# Side-chain changes in a nanobody against a Verrucomicrobiota response regulator

The target was a response regulator from Verrucomicrobiota, possibly a single domain of the full protein. The site was a helical surface and its neighbouring loops, mixing hydrophobic and charged side chains.

Target sequence: MNKRKILVIDDEEGFTRLVKLNLEKTGRFEVKAENDALRCLQTARDFQPDLILLDIVMPGKDGGEVLAELQQDLALKDVPVIFLTATVTLKGVEAQGGFIRDMPFLAKPVDPKTLVRRIEEELEHSGR

Starting nanobody: EVQLVESGGGLVQAGGSLRLSCVASGITISGSLLAWYRQPPGNERDWVATIWGDSPVVADSVKGRFTVSRDNAKNTLYLQMNSLEPEDTATYYCWDITRKIWGQGTLVTVSS

Structure prediction before any mutation:
């Protein structure tokens, strides 16, 4: 089984480094971090991720704006995206079926095991 | 109300050590995503260290010298700073990543 490619887009460098470390130590993922919302599209094109973890609140360009750019790109529009948000608890996520505006999401701070499980579920749903 | 209060700063000679504390109130730190940032005089804030669950990470510039940890019983985040250099001179801030809340800061001055 080939490693799945995960792009994490979040302005918090410490968090993206920890996501990378925790996901890669499972042996199942290759992770690229992007801390600059203005570079997200170029980084995604270069990396060709299987899934994107996308922070909602970022300086310069919010997650909704980044999503809009990804959805207009022919190579990237079908890549599953999970939003990361501080405003929803894990119970809130489950009660809403894990969606905000029809997009999957995870509440921060999510533990690493929950993050891995959610990523694998979304990759399965998308056929990746 | 969530408050983050840093302490432990001071004047230290190059090669010395300091341990900074960030005491949290209004939250339990085990459920928080917390970081240390520093602001050198006349510069922007730079990331120093983050802890997520049991996973710590530090910036490359302080790797091998600084360690981040927490004590859940004391609701306190720590930054252990060893082998201090003059360029480590800065105001050090505790940062709650989830809630976007800064502490007041504690000044560290490293003399040559």
């Amino acid at each position: 089984m080939n490693k799945r490619k995960i792009l994490v887009i979040d302005d918090e460098e410490g968090f993206t480094r920890l996501v990378k470390l925790n996901l890669e130590k499972t042996g199942r993922f290759e992770v690229k971090a992007e801390n600059d919302a203005l570079r997200c599209l170029q980084t995604a094109r270069d990396f060709q991720p299987d899934l994107i973890l996308l922070d909602i609140v970022m300086p310069g360009k919010d997650g909704g704006e980044v999503l809009a750019e990804l959805q207009q790109d022919l190579a990237l529009k079908d890549v599953p995206v999970i939003f990361l948000t501080a405003t929803v608890t894990l119970k809130g996520v489950e009660a809403q079926g894990g969606f905000i505006r029809d997009m999957p999401f995870l509440a921060k701070p999510v533990d690493p095991k929950t993050l891995v499980r959610r990523i694998e579920e979304e990759l399965e749903h998308s056929g990746r | 109300e969530v408050q983050l209060v840093e302490s432990g700063g001071g004047l230290v000679q190059a090669g010395g050590s300091l341990r900074l504390s960030c005491v949290a109130s209004g939250i339990t730190i085990s459920g928080s995503l917390l970081a240390w940032y520093r602001q050198p005089p006349g510069n922007e804030r730079d990331w120093v260290a983050t802890i997520w669950g049991d996973s710590p990470v530090v910036a490359d510039s302080v790797k091998g010298r600084f360690t981040v940890s927490r004590d859940n019983a004391k609701n306190t985040l720590y930054l252990q700073m060893n082998s201090l250099e003059p360029e480590d001179t800065a105001t050090y801030y505790c940062w709650d990543i989830t809630r976007k809340i800064w502490g007041q800061g504690t000044l560290v001055t490293v003399s040559s």

All structures and outcomes here were computed, and none was measured. Numbering runs sequentially along each chain, without an antibody scheme.

In the starting model, the nanobody's CDR2 covered the target's Gly14, Leu18 and nearby residues. Binder Tyr37 and Trp95 hydrogen-bonded to target Glu12, while binder Trp47 and Asp60 met target Arg17 through packing and a salt bridge, respectively. Each variant was compared with the working design, meaning the best so far.

## L33Q + S55I

This variant gave a large predicted loss, with no reliable pose. Leu33 in CDR1 had packed against target Phe15, and Ser55 in CDR2 had hydrogen-bonded to target Asn22. Glutamine made a hydrophobic contact polar and isoleucine removed a hydroxyl, so either could have been responsible.

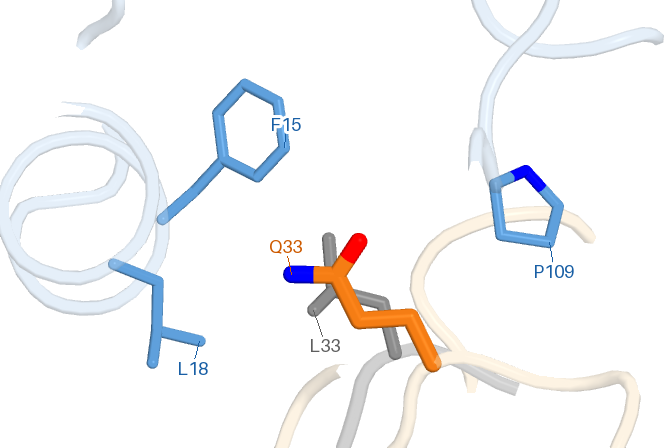
L33Q near target Phe15, Leu18 and Pro109, with the old side chain gray, the new one orange and target residues blue. Here and below, any dashes link polar atoms that lie close in one sampled model; some don't hold up in repeat predictions, and the text doesn't count them.

## W95K + I97R

A large predicted loss followed these CDR3 changes. Trp95 had hydrogen-bonded to target Glu12, and Ile97 had packed against it. Positive charges might seem natural partners for a glutamate, but the complex could no longer be modelled confidently. The shape of the original side chains may have mattered more than charge.

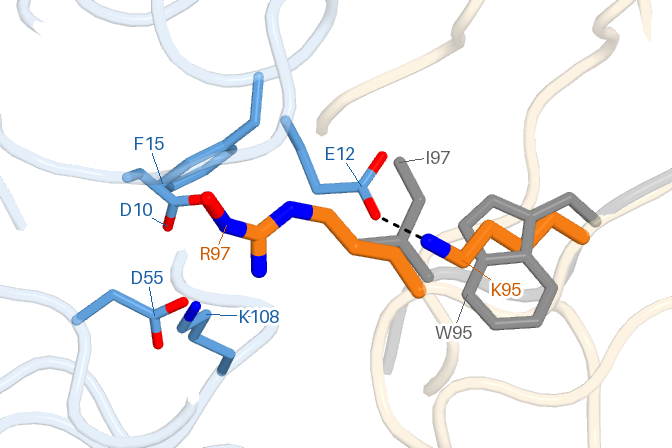
W95K and I97R near target Asp10, Glu12, Phe15 and Asp55.

## G31D + W52F

The prediction was again a large loss. Gly31 in CDR1 had only grazed target Pro109, but Trp52 in CDR2 had lain against target Phe15, Leu18, Val19, Asn22, Val110, Asp111, Pro112 and Leu115. It also hydrogen-bonded to the Val110 backbone, which a phenylalanine side chain cannot do. No dependable pose emerged.

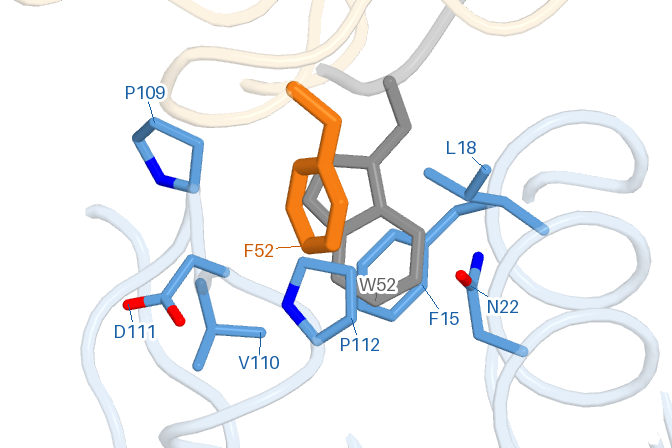
W52F among target Phe15, Leu18, Val110 and Pro112.

## W52F + G53Q

Paired with G53Q, W52F also produced a large predicted loss, and the nanobody's placement became uncertain. Gly53 in CDR2 had made no consistent target contact. The recurring result cast suspicion on the phenylalanine, although replacing a flexible glycine could also have disturbed the loop.

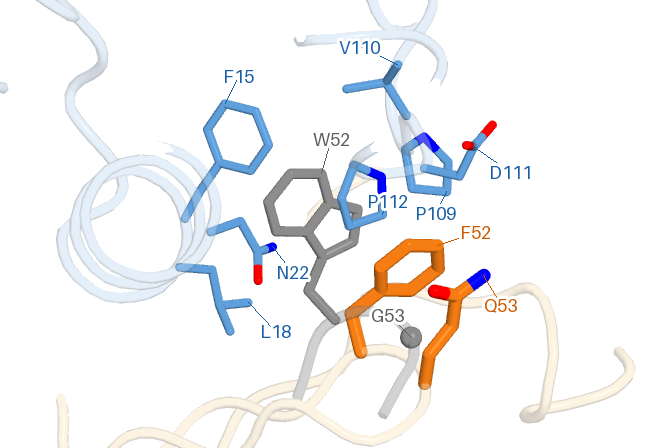
W52F and G53Q near target Leu18, Val110, Asp111 and Pro112.

## S55D + I97M

These changes brought a large predicted loss and no trustworthy pose. Aspartate put a charge where Ser55 had bonded to target Asn22, close to the hydrophobic Leu18 and Leu21. Methionine replaced the branched Ile97 against target Glu12 with a more flexible chain. Their effects could not be separated.

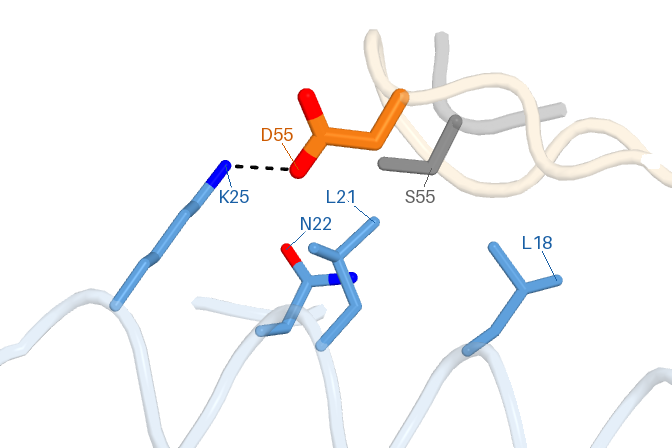
S55D near target Leu18, Leu21, Asn22 and Lys25.

## I51V + W52V

Shrinking these CDR2 neighbours led to a large predicted loss. Ile51 had only brushed target Leu18, so removing Trp52's broad ring and backbone hydrogen bond seemed the likelier cause. The model did not settle on a convincing arrangement.

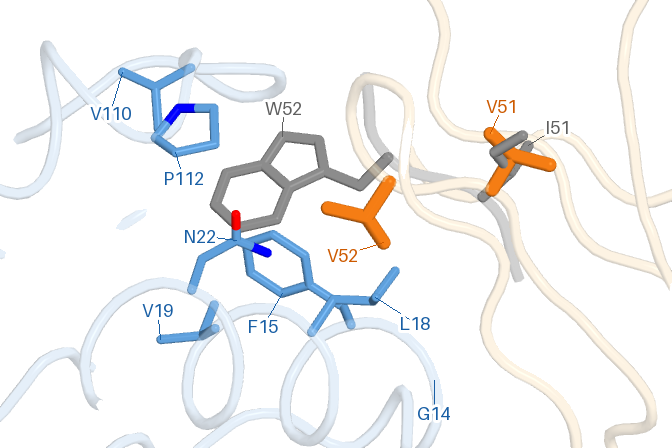
I51V and W52V laid onto the earlier design's pose, near target Phe15, Leu18 and Val110.

## W52F + V57A

Here too the predicted loss was large. Val57 in CDR2 had rested on target Gly14, Arg17, Leu18 and Leu21. Alanine offered less hydrophobic surface there, while phenylalanine reduced the ring at 52. No reliable pose was found, and the starting nanobody remained the working design.

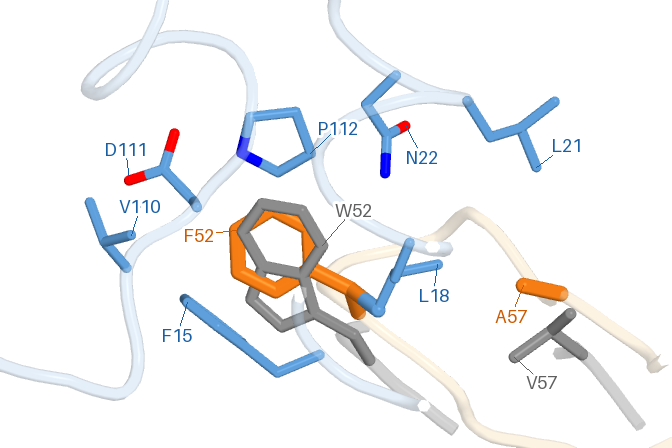
W52F and V57A near target Phe15, Leu18, Leu21 and Val110.

## G53L + T98V

This pair delivered a predicted gain and became the working design. Where Gly53 had lacked a stable contact, leucine reached target Asp111 and Pro112. In CDR3, Val98 kept Thr98's contact with target Ala86 and added Lys108, plausibly suiting the hydrocarbon part of that lysine. Both changes extended packing onto the target's loops, so neither earned sole credit.

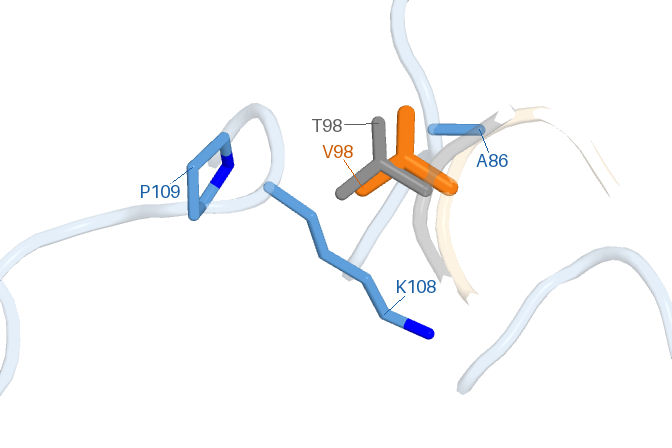
T98V beside target Ala86, Lys108 and Pro109.

## W52Y + P56A

The result was a predicted gain, and both changes were carried forward. In the working design, Trp52 had contacted target Phe15, Leu18, Val19, Val110, Asp111 and Pro112. Tyr52 packed only on Pro109 and Val110, without the backbone hydrogen bond. Ala56 in CDR2 skimmed target Leu18 and Leu21, much as proline had skimmed Leu18, and binder Val57 lost target Gly14.

These reduced contacts did not explain the gain. Removing proline may have relaxed the loop, but that was not tested alone.

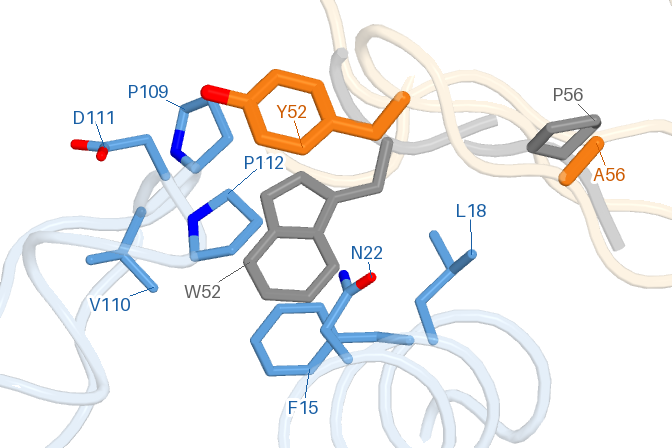
W52Y and P56A near target Leu18, Pro109 and Val110.

## G31H + I51V

A predicted loss kept this variant from being adopted. His31 grazed target Pro109 and Val51 grazed target Leu18, just as their predecessors had. Farther away, binder Val98 lost its packing on target Ala86, suggesting that these peripheral changes shifted the fit indirectly.

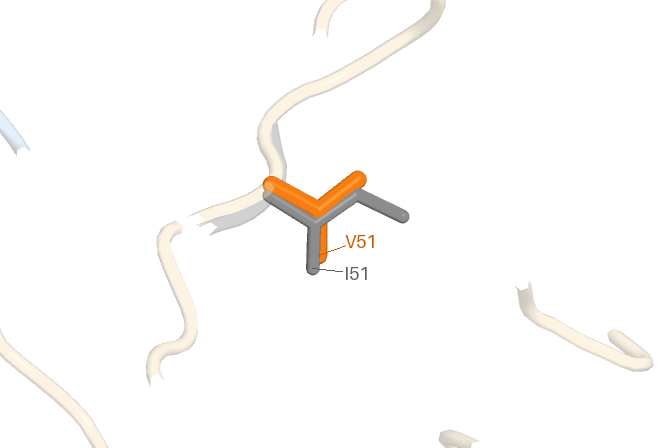
I51V, with no target residue close enough to be drawn.

## T50K + Y52I

This combination suffered a large predicted loss and could not be placed with confidence. Thr50 in CDR2 had sat against target Gly14 and Leu18, a spot probably too tight and nonpolar for lysine. Isoleucine also removed the aromatic ring that had lain on target Pro109 and Val110.

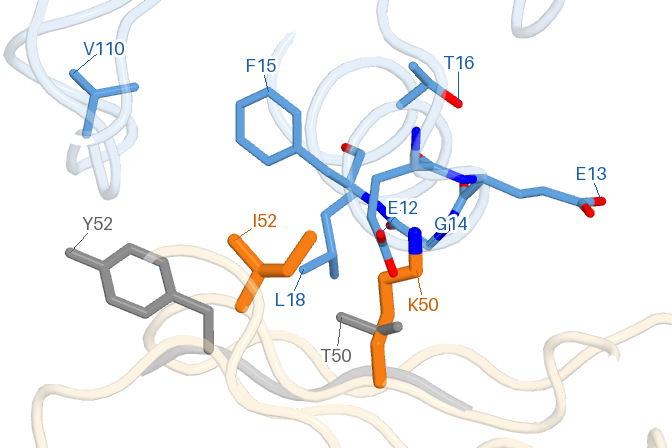
T50K and Y52I laid onto the earlier design's pose, near target Gly14, Phe15, Leu18 and Val110.

## L33P + T50V

For this variant the model predicted a large loss. Val50 preserved threonine's contacts with target Gly14 and Leu18, but Pro33 packed on target Pro109 instead of Phe15. Binder Tyr52 picked up Leu18, while Val57 lost Leu18 and Val98 lost Ala86. Proline may have distorted CDR1, though valine's missing hydroxyl could also have mattered.

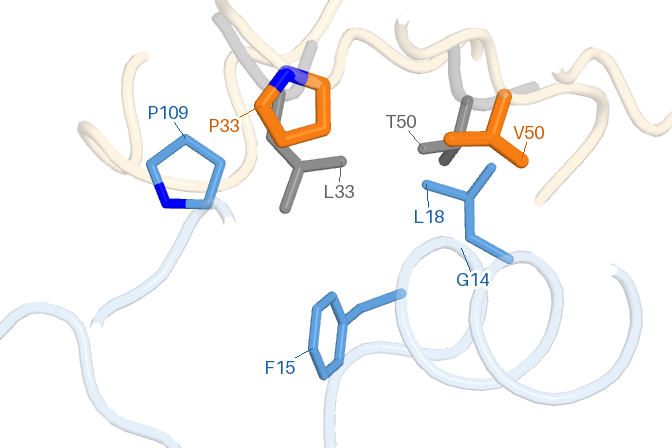
L33P and T50V near target Gly14, Phe15, Leu18 and Pro109.

## G31H + T50F

Introducing these rings caused a large predicted loss, leaving no credible pose. Gly31 had been marginal to the interface, whereas Thr50 had packed directly on target Gly14 and Leu18. Phenylalanine probably crowded that helix, although His31 had also appeared in an earlier losing variant.

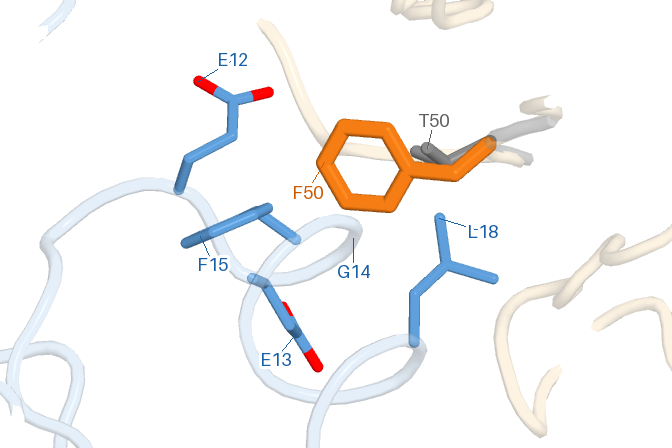
T50F laid onto the earlier design's pose, near target Gly14, Phe15 and Leu18.

## V57I + V58L

Though conservative, these CDR2 changes came out as a large predicted loss. Ile57 packed on target Arg17 and Leu18 as valine had, and Leu58 gave up only Val58's faint contact with Arg17. The contacts did not account for so large an effect.

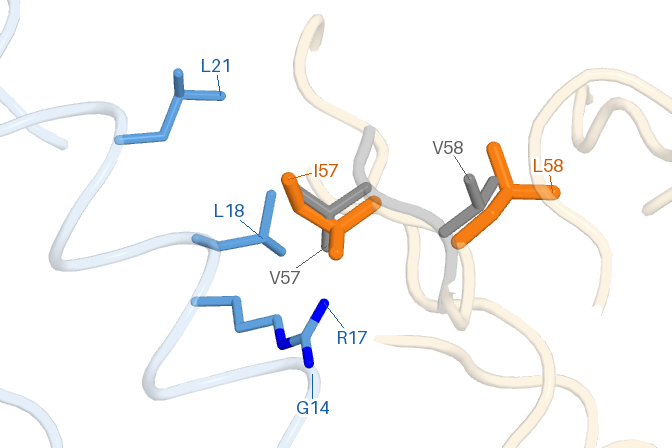
V57I and V58L near target Gly14, Arg17, Leu18 and Leu21.

## G31I + Y52F

This variant registered a predicted loss. Ile31 still just grazed target Pro109, and Phe52 matched tyrosine's packing on target Pro109 and Val110. With the contacts unchanged, the cause was unclear. Both glycine's flexibility and tyrosine's hydroxyl may have been useful.

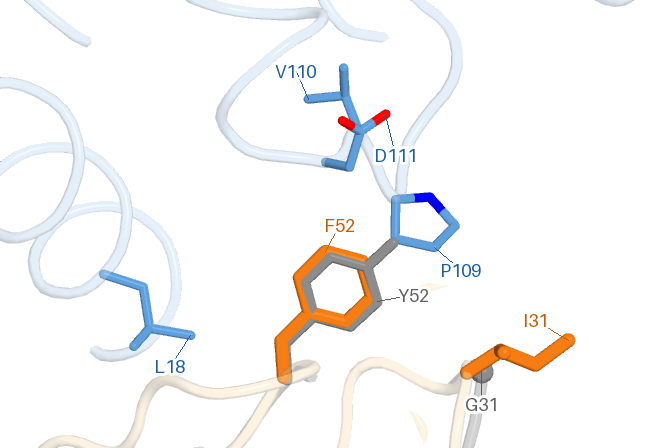
G31I and Y52F near target Leu18, Pro109, Val110 and Asp111.

## L53F + S55L

The outcome was a predicted loss, so the working design stayed as it was. Leu53 had by then contacted only target Asp111, whereas Phe53 spread from Pro109 to Pro112. Leu55 traded serine's hydrogen bond to target Asn22 for packing on Leu18 and Asn22. Binder Tyr52 left Pro109, gaining Phe15, Leu18 and a bond to the Val110 backbone. The extra contacts may not have made up for the serine's lost hydrogen bond.

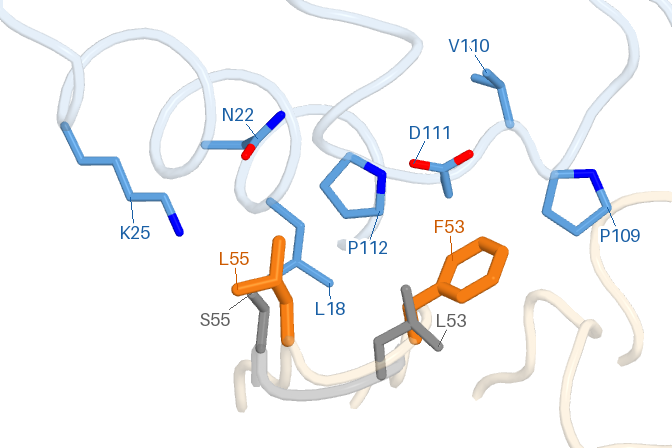
L53F and S55L near target Leu18, Asn22 and Pro109 through Pro112.

## The final design and what the target wants

The best design carried W52Y + G53L + P56A + T98V. It showed a large predicted gain over the start, with moderate confidence in the modelled interface.

Final nanobody: EVQLVESGGGLVQAGGSLRLSCVASGITISGSLLAWYRQPPGNERDWVATIYLDSAVVADSVKGRFTVSRDNAKNTLYLQMNSLEPEDTATYYCWDIVRKIWGQGTLVTVSS

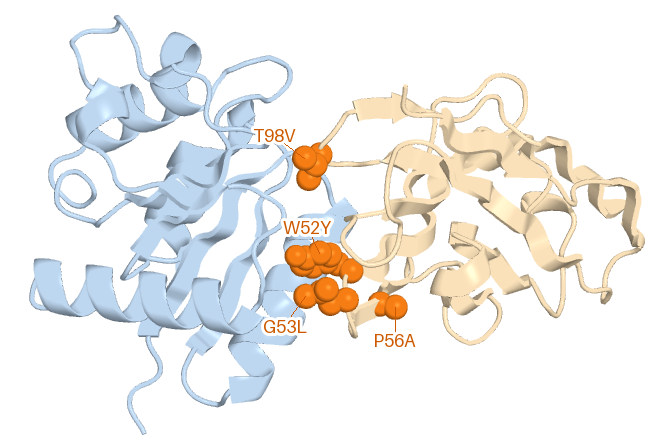
The whole final complex, with the target pale blue, the binder pale orange and the changed side chains as orange spheres.

The predictions favored covering the target's helix with binder Leu33 on Phe15, a small Thr50 on Gly14 and Leu18, Val57 on Arg17 and Leu18, and Trp47 on Glu13, Gly14 and Arg17. The polar anchors were binder Tyr37 and Trp95 to target Glu12, supported by Ile97, along with Ser55 to Asn22 and Asp60 to Arg17. The framework contacts among these were never varied.

Against the target's loops, the predictions favored an aromatic with a hydrogen-bond donor at binder position 52, best as tyrosine alongside Ala56. They also favored hydrophobic Leu53 on target Asp111 and Val98 on target Ala86 and Lys108.

They disfavored variants with bulk or charge at binder position 50, positive charges at 95 and 97, phenylalanine or aliphatic residues at 52, or replacements for Gly31, Leu33, Ser55 or Val57. Because changes always came in pairs, these preferences remained inferences, and a wider set of contacts did not reliably mean a predicted gain.